Target, a DUF7402 domain-containing protein from the PVC group (possibly just one domain of it): MKKFILISIGLLSLVNIYASDSTYRNVALNPKAGDGSYPQATTNSQYNDTTFAANNAINGQTSNIGYGKTMPSWGPHKRNDLWFKIDFGKEVEIDKAIIWVRAKFKPFAKIDHDSYFKSGVMEFSDGSKHSFTLDRTADAQELKFPKQKTKWVKFTKLVPNKNLWCGFTEVQIWGE

Starting antibody Fv: VH: EVQLVESGGGLVQPKGSLKLSCAASGFTFSKYSMNWVRQAPGKGLEWVARISKLGGTIVTYYADSVKDRFTISRDDSQSMLYLQMNNLKTEDTAMYYCVRGDLPYWGQGTSVTVSS VL: DIQMTQSPASLSASVGETVTITCRASGNIYIFLAWFQQKQGKSPQLLVYNVLFLEDGVPSRFSGSGSGTQYSLKINSLQPEDFGSYYCQHDGESSLTFGGGTKLEIK

The predicted pose of the binder on its target:
């Protein structure tokens, strides 16, 4: 039902606004990830089905200060064949990823947790690929790539900086 | 509420077979890895087997003491966990617990006695 | 595979005392250690996960600590309901390992 109220006098109300088609946004975001709704994250390794599950990396939480129930992440075992996949549930057009790794992490005393994936490959549903590197930082890391349509993004060939446990605190994928 | 209810325990002779079941409710069963843990009378806890589904692939693991004799399986449509126990030995005598993979939820156990 | 060595095997203490139970891993297990309590005739109950964090409903007199290969569970101001057995547990990809247990008896 299309209705426009041209009355701008006194109340400045927004009424009956039809949402336009969404534009550029984080298309990977699912605050309820894991309930069966899309987007969904999956993996071949996670330490548990709650605080270290793949879906924790798309819930919008970017803090690098906790492993508890309030600050979950994707936390795999140490393996050389790891993958992490975001399925959007539909075709999207994307050109940017933003990644938070678990670097400079201190909740466990004297354990050095600067272990993170220093490089990897993003694979897309049409078979195209984009190699990337990451730096040792707790800050957001932006990865730009050629605009493309895809139904999913799969992170593969993940290379840790050390022989320690790695993971993603959050992964965002930007597009429309 | 999360519930795990084991059944199928009993008295069995050595070299016999027994199948344990665990009925799960109160959570999305297919989302979770599941374990069997046992406890011999007067002894500590011993992990037996794990079954996970990651990326559409069923993955199973077994303790060395039961490998090739025990088979863990699941039916996600019925929210059931199973343990098929073959070639039973007296040292398999224990209380068997169904345990959700994130660990806070344990069943009450079902007792297995392997005796002549 | 990681082996867990738990000590002591048994412990007697009075109400109000503070006790410490230790667990040593055969290799670095990072944060992947939990503590369980088992009361006589009951299923085990999770107390502490990821070394430091209390499961919901666990009294604050329980605390976990440790890193690398050495881990501890501390019980401050011991209460009568705390008697029973305690187990550390490590979750590896291909196996779970429990410590041998500590039987805590209240004098």
């Amino acid at each position: 039902m299309k209705k426009f109220i041209l009355i701008s006098i006194g109340l400045l109300s927004l009424v009956n606004i039809y949402a336009s088609d969404s534009t550029y946004r984080n298309v990977a975001l699912n605050p309820k990830a894991g309930d069966g709704s899309y987007p969904q994250a999956t993996t071949n390794s996670q330490y548990n089905d709650t605080t270290f599950a793949a879906n924790n990396a798309i819930n919008g939480q970017t803090s690098n200060i906790g492993y508890g129930k309030t600050m979950p992440s994707w936390g795999p075992h140490k393996r050389n064949d790891l993958w992490f996949k975001i399925d959007f549930g539909k075709e999207v057009e994307i050109d940017k990823a933003i990644i938070w790794v678990r670097a400079k992490f201190k909740p466990f005393a004297k354990i050095d947790h600067d272990s993170y994936f220093k490089s990897g490959v993003m694979e897309f549903s049409d078979g195209s690929k984009h190699s990337f590197t990451l730096d040792r930082t707790a800050d957001a890391q932006e990865l730009k790539f050629p605009k493309q349509k895809t139904k999913w993004v799969k992170f593969t060939k993940l290379v840790p900086n050390k022989n320690l446990w790695c993971g993603f605190t959050e992964v965002q994928i930007w597009g429309e | 509420e999360v519930q795990l209810v084991e059944s199928g325990g009993g008295l069995v002779q050595p070299k016999g077979s027994l199948k344990l079941s665990c009925a799960a409710s109160g959570f999305t069963f297919s989302k979770y890895s599941m374990n069997w843990v046992r406890q011999a009378p007067g002894k500590g806890l011993e992990w037996v087997a794990r079954i996970s589904k990651l990326g559409g692939t069923i993955v199973t693991y077994y303790a060395d003491s039961v490998k090739d004799r025990f088979t863990i399986s699941r039916d996600d449509s019925q929210s059931m966990l199973y343990l098929q126990m073959n070639n039973l030995k007296t040292e398999d005598t224990a209380m068997y617990y169904c345990v959700r993979g994130d660990l806070p939820y344990w069943g009450q156990g079902t007792s297995v006695t392997v005796s002549s | 595979d990681i082996q867990m060595t738990q000590s002591p095997a048994s412990l007697s203490a009075s109400v109000g005392e503070t006790v410490t139970i230790t667990c040593r891993a055969s290799g670095n297990i990072y944060i992947f250690l939990a503590w369980f309590q088992q009361k006589q005739g009951k299923s085990p109950q999770l107390l502490v996960y990821n070394v430091l964090f209390l499961e919901d409903g666990v009294p604050s007199r329980f605390s976990g600590s440790g890193s690398g290969t050495q881990y501890s569970l501390k019980i401050n101001s011991l209460q009568p309901e705390d008697f029973g057995s305690y187990y550390c547990q490590h979750d590896g990809e291909s196996s779970l390992t429990f410590g041998g247990g500590t039987k805590l008896e209240i004098k």

The site is mostly loops. In the starting design, the heavy chain meets the stretch from N44 to T50. The light chain covers an aromatic and hydrophobic patch that includes Y47, F52, Y67, F108, I111 and W165, and forms salt bridges with K69 and R79.

Binder residues carry the prefix H: or L:, and target residues have none. Numbering runs sequentially along each chain, without an antibody numbering scheme. All structures and binding effects here are computed rather than measured, and may be mistaken. Each step is compared with the baseline, the best design so far.

## Step 1: H:D102P

Problem: Would H:D102P likely compromise the binder's hold on the target?

Solution: Yes, the predicted hold is far weaker. H:D102, in CDR-H3, rests against T50, whereas the proline variant has no reliable modelled complex. Proline removes a charge and a backbone NH and restricts the backbone, so it may distort the loop. The baseline stays.

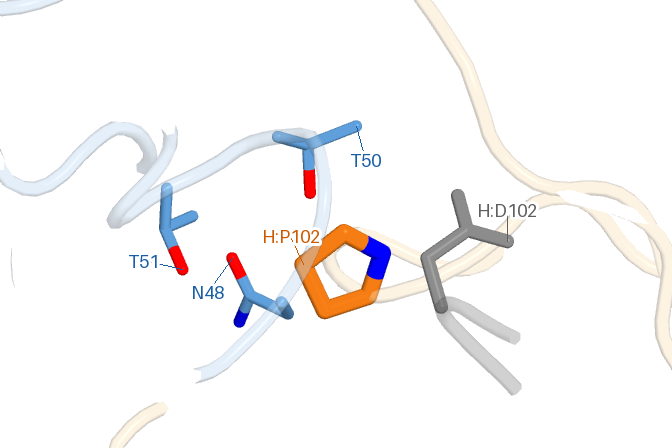
H:D102P near target N48, T50 and T51, with the old side chain gray, the new one orange and target residues blue. The close-ups each come from a single predicted structure, whose polar contacts are dashed; the discussion ignores those that don't recur across predictions.

## Step 2: H:L54M/L:L52D

Problem: How does H:L54M/L:L52D affect the predicted favourability of binding?

Solution: It drops sharply. H:L54, in CDR-H2, lies against N44 and Q46, and L:L52, in CDR-L2, against F108. The variant cannot be placed on the target with confidence. A carboxylate is a poor partner for a phenyl ring, and methionine is more flexible than leucine, so either swap could be responsible. Neither is kept.

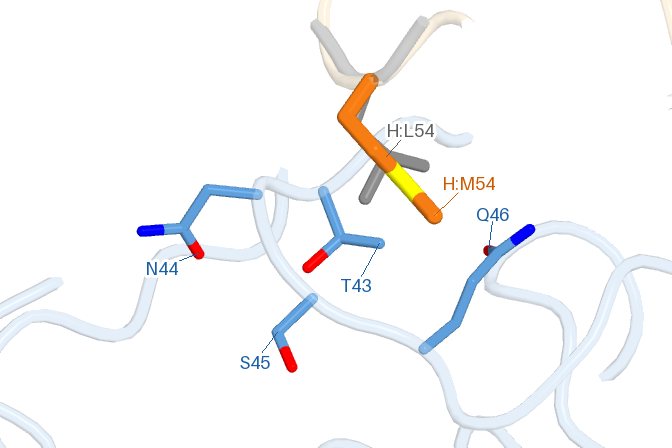
H:L54M beside target T43, N44, S45 and Q46.

## Step 3: L:Y49F/L:D91N

Problem: Is the L:Y49F/L:D91N variant predicted to bind more strongly or more weakly than the baseline?

Solution: Much more weakly. Framework residue L:Y49 leans on K69, while L:D91, in CDR-L3, only grazes Y47 and H77. The swaps remove a hydroxyl and a negative charge, and no dependable binding arrangement emerges. The modest starting contacts do not explain so large a loss, and both swaps are dropped.

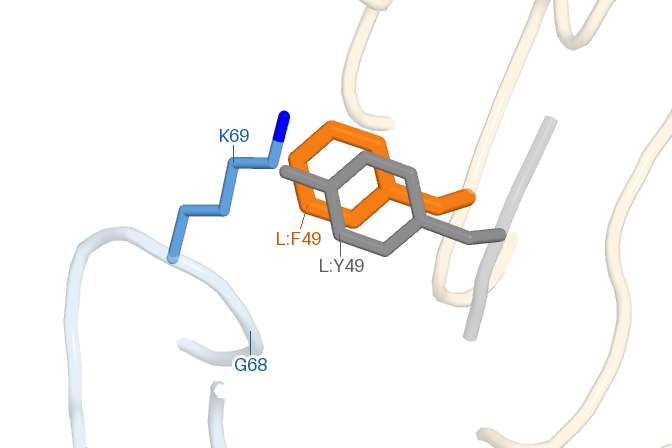
L:Y49F beside target G68 and K69.

## Step 4: L:Y30G

Problem: Is L:Y30G likely to be harmful to binding?

Solution: No, it is predicted to help. In CDR-L1, L:Y30 contacts I111, H113 and W165 and hydrogen-bonds to H113, while glycine merely brushes W165. Neighbouring L:I31 now reaches H113, though L:E93 loses its packing against R79. Perhaps removing the ring, or freeing the backbone, lets the loop settle better. A side chain with many contacts can still be an imperfect fit. L:Y30G joins the baseline.

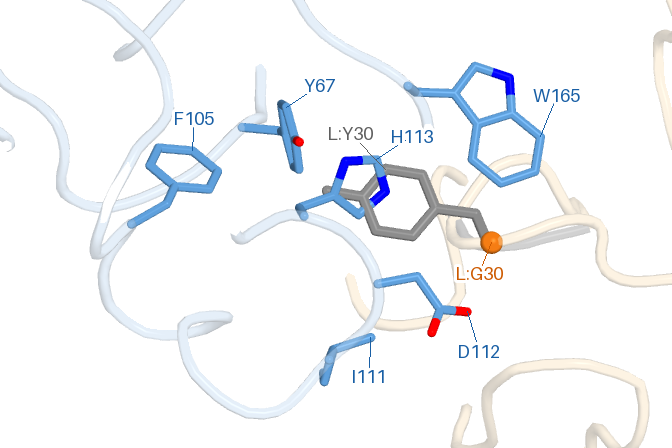
L:Y30G among target Y67, F105, I111, D112, H113 and W165.

## Step 5: H:D102Q/L:G30A

Problem: Would H:D102Q/L:G30A be expected to loosen the binder's grip?

Solution: Yes, and by a lot. H:Q102 trades the aspartate's contact with T50 for one with N48 and a hydrogen bond to the Y47 backbone. L:A30 sits against H113 and W165, where glycine hardly touches the target. These new contacts do not account for the loss. CDR-H3 may prefer aspartate, CDR-L1 may prefer glycine, or both. The baseline is unchanged.

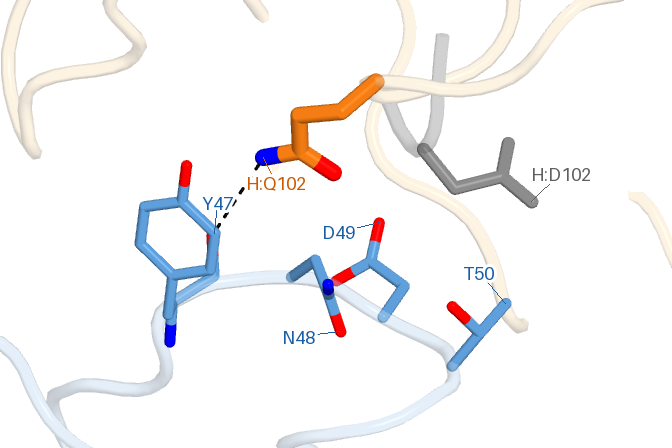
H:D102Q near target Y47, N48, D49 and T50.

## Step 6: H:L54F

Problem: What does H:L54F do to the computed favourability of binding?

Solution: It goes down. Leucine touches N44 and Q46, while phenylalanine touches T43, N44 and S45 and leaves Q46. The larger, flat ring may fit this polar surface less well than a compact aliphatic side chain. Leucine stays.

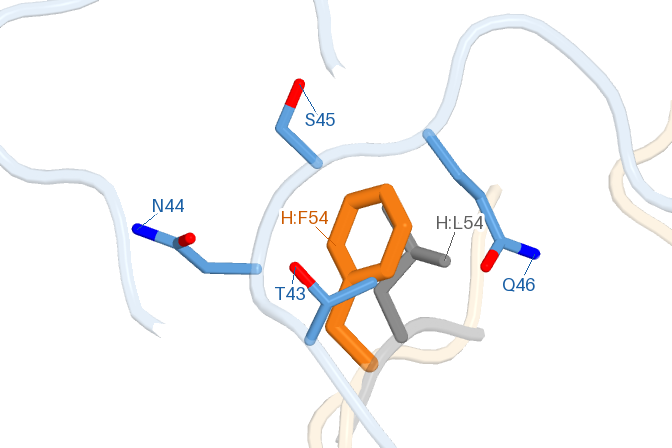
H:L54F beside target T43, N44, S45 and Q46.

## Step 7: L:Y49N

Problem: Is the L:Y49N variant a stronger or weaker binder than the baseline?

Solution: Stronger, by prediction. The tyrosine lies against G68 and K69, whereas asparagine makes no lasting contact. Nearby, L:N50 gains packing and a backbone hydrogen bond with Y67. L:F53 moves from F108 to T70, and the salt bridge from L:E55 to K69 is lost. A smaller residue at L:49 plausibly gives CDR-L2 room to reseat. L:Y49N is carried forward.

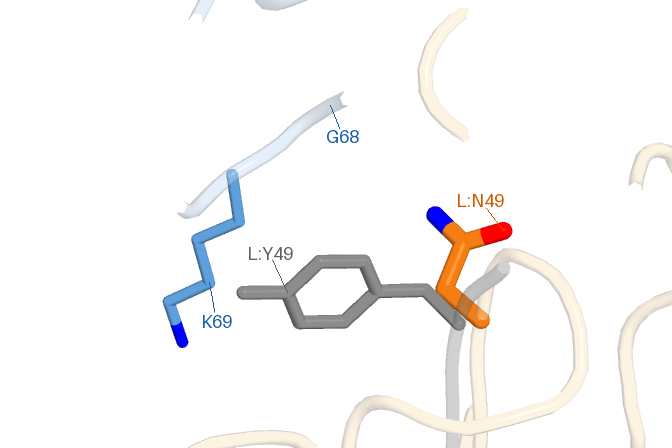
L:Y49N beside target G68 and K69.

## Step 8: L:I31F/L:N50T

Problem: Is L:I31F/L:N50T likely to hurt binding?

Solution: No, it is likely neutral. L:I31 touches F52, Y67 and I111; phenylalanine keeps Y67 and exchanges the others for F105, P107 and H113. L:T50 retains the asparagine's contact with F52 and its backbone hydrogen bond to Y67, but no longer packs against that tyrosine. The patch may accept both swaps, or their effects may cancel. The baseline stays.

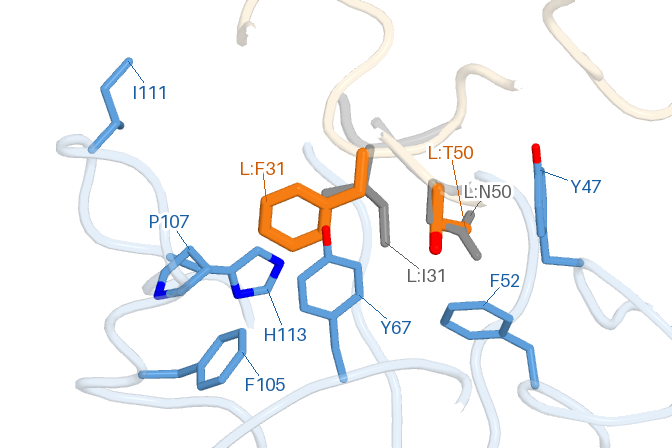
L:I31F/L:N50T among target Y47, F52, Y67, F105, P107, I111 and H113.

## Step 9: H:L54I

Problem: Would H:L54I likely weaken the hold on the target?

Solution: Yes, the modelled hold weakens. Isoleucine keeps N44 but loses Q46, although L:L52 picks up I111 elsewhere. It is the same size as leucine but branches closer to the backbone. Since phenylalanine also loses Q46, reaching that residue may be what makes leucine suitable. The swap is discarded.

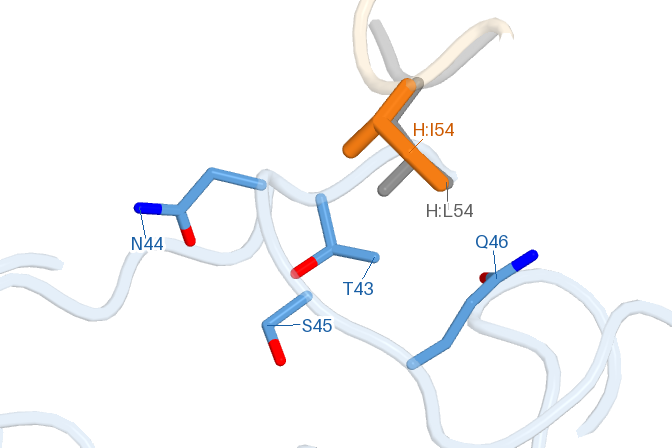
H:L54I beside target T43, N44, S45 and Q46.

## Step 10: H:S33N/L:E93Q

Problem: How does the predicted favourability of binding respond to H:S33N/L:E93Q?

Solution: It falls. In CDR-H1, H:N33 keeps the backbone hydrogen bond to D49 but replaces serine's additional hydrogen bond with packing. In CDR-L3, L:E93 hydrogen-bonds to S45, touches H77 and pairs with R79. Glutamine hydrogen-bonds to S45, H77 and the N44 backbone, but cannot form the salt bridge.

Elsewhere, L:I31 and L:F32 engage H113, L:F53 returns from T70 to F108, and L:N50 loses its hydrogen bond to Y67. The lost charge pair or the lost serine bond may outweigh the gains. Neither swap is kept.

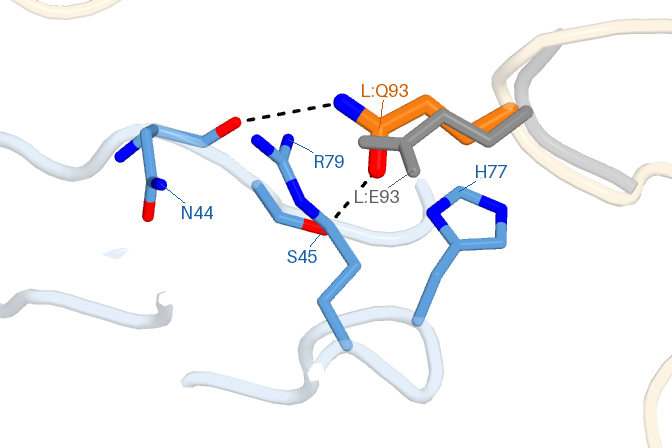
L:E93Q near target N44, S45, H77 and R79.

## Step 11: L:N50L/L:D56E

Problem: Should the L:N50L/L:D56E variant bind more strongly or more weakly than the baseline?

Solution: It is predicted to bind more strongly. L:L50 keeps F52 but gives up the asparagine's packing and hydrogen bond with Y67. L:E56 has no persistent contact, whereas aspartate pairs with K69.

CDR-L1 gains, however: L:N28 hydrogen-bonds to the D112 backbone, L:I31 forms a backbone hydrogen bond with H113, and L:F32 settles against H113. Meanwhile L:I31 leaves F52 and L:F53 leaves T70. Leucine may be a better partner for the F52 ring, but the credit cannot be divided. Both swaps enter the baseline.

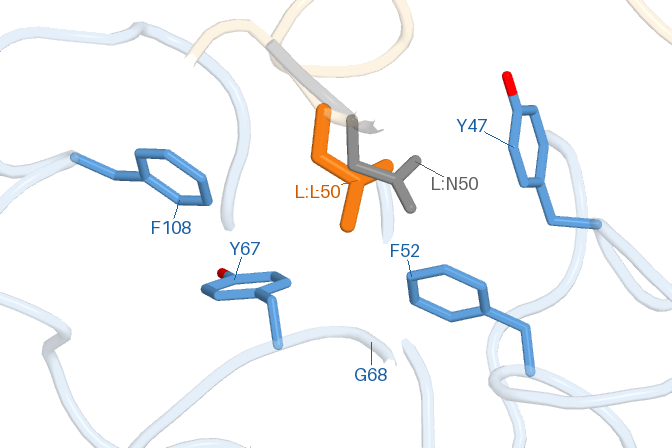
L:N50L among target Y47, F52, Y67, G68 and F108.

## Step 12: H:Y32F/L:L50N

Problem: Is H:Y32F/L:L50N expected to be harmful to binding?

Solution: Yes, it is likely harmful. In CDR-H1, H:F32 touches D49 and T50 just as tyrosine does. L:N50 keeps F52 and recovers the backbone hydrogen bond to Y67, while L:L52 loses P107. The result fits a preference for leucine beside F52, but the missing tyrosine hydroxyl could also matter. The baseline stands.

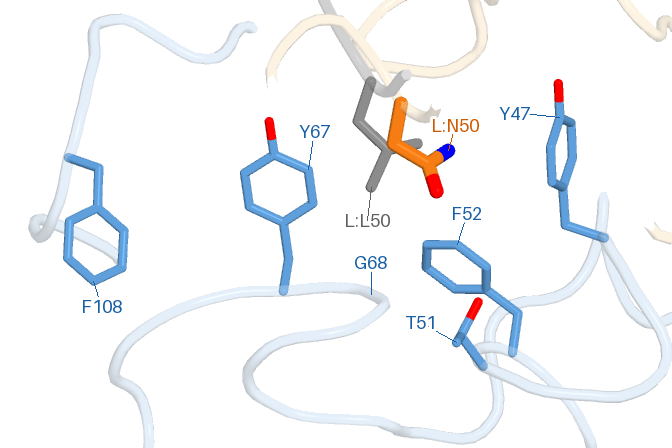
L:L50N among target Y47, T51, F52, Y67, G68 and F108.

## Step 13: H:R100K

Problem: Would H:R100K likely compromise the binder's hold?

Solution: Yes, the predicted hold loosens. H:R100, in CDR-H3, only skims T50, and lysine has no stable contact. H:D102 now hydrogen-bonds to T50 and the D49 backbone, but its negative charge comes close to that of D49. H:K31 loses a hydrogen bond to the G34 backbone, and L:E55 loses the K69 salt bridge, which it has regained in this baseline. Arginine may help by organising its neighbours, and it stays.

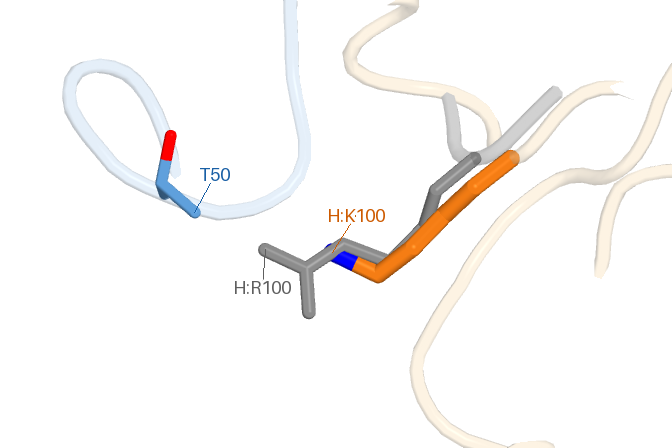
H:R100K near target T50.

## Step 14: L:I31V/L:E93L

Problem: How does L:I31V/L:E93L change the modelled favourability of binding?

Solution: It decreases. L:V31 preserves the isoleucine's contacts with Y67, F108, I111 and H113, including the backbone hydrogen bond. L:L93 still touches H77 but loses both the S45 hydrogen bond and the R79 salt bridge. As in step 10, losing the glutamate is a plausible cause, though it is never changed alone. Neither swap is kept.

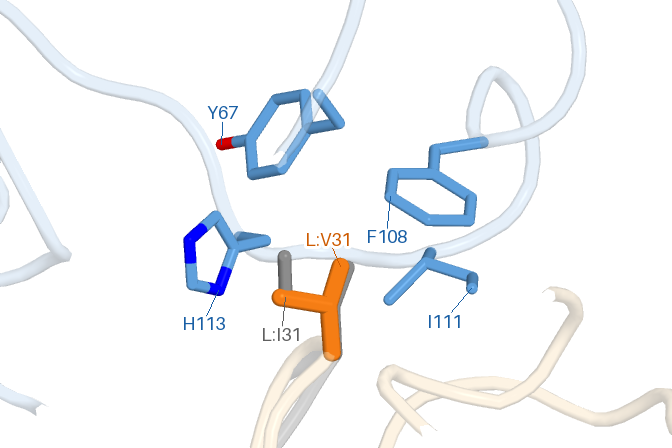
L:I31V among target Y67, F108, I111 and H113.

## What the target wants

The best design comes from step 11 and carries L:Y30G/L:Y49N/L:N50L/L:D56E. It is predicted to bind far better than the start, with a confidently modelled interface.

Final sequence: VH: EVQLVESGGGLVQPKGSLKLSCAASGFTFSKYSMNWVRQAPGKGLEWVARISKLGGTIVTYYADSVKDRFTISRDDSQSMLYLQMNNLKTEDTAMYYCVRGDLPYWGQGTSVTVSS VL: DIQMTQSPASLSASVGETVTITCRASGNIGIFLAWFQQKQGKSPQLLVNLVLFLEEGVPSRFSGSGSGTQYSLKINSLQPEDFGSYYCQHDGESSLTFGGGTKLEIK

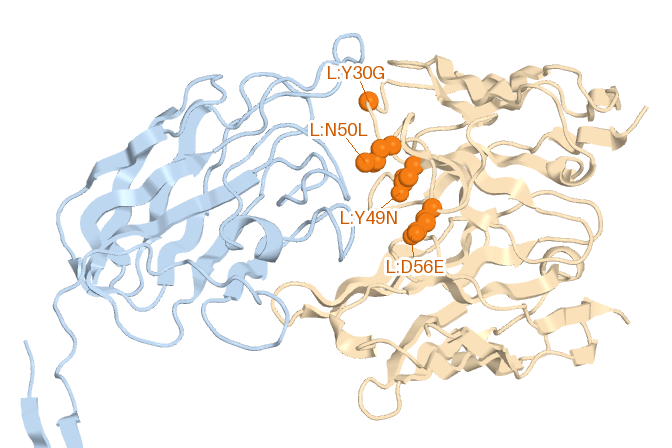
The whole final complex, with the target pale blue, the binder pale orange and the side chains that differ from the start as orange spheres.

The predictions favour hydrophobic light-chain residues over the aromatic patch. L:I31 and L:F32 together cover Y47, F52, Y67, F108, I111, H113 and W165. L:L50 meets F52, L:V51 meets I111, and L:L52 and L:F53 flank F108. Beside these, smaller residues do better than tyrosine: glycine at L:30 and asparagine at L:49.

At the polar margins, the favoured design offers acidic partners, L:E93 for R79 and L:E55 for K69, while L:N28 and H:K31 hydrogen-bond to the target backbone. The heavy chain holds D49 and T50 through H:Y32, the small hydrogen-bonding H:S33 and H:D102, apparently supported by H:R100. Leucine at H:54 spans N44 and Q46.

The predictions argue against proline at H:102, lysine at H:100, and phenylalanine or isoleucine at H:54. Paired swaps also suggest caution about putting a charge at L:52 or removing one at L:91, L:93 or H:102. Here the fit of a whole loop appears to matter more than how many contacts any one side chain makes.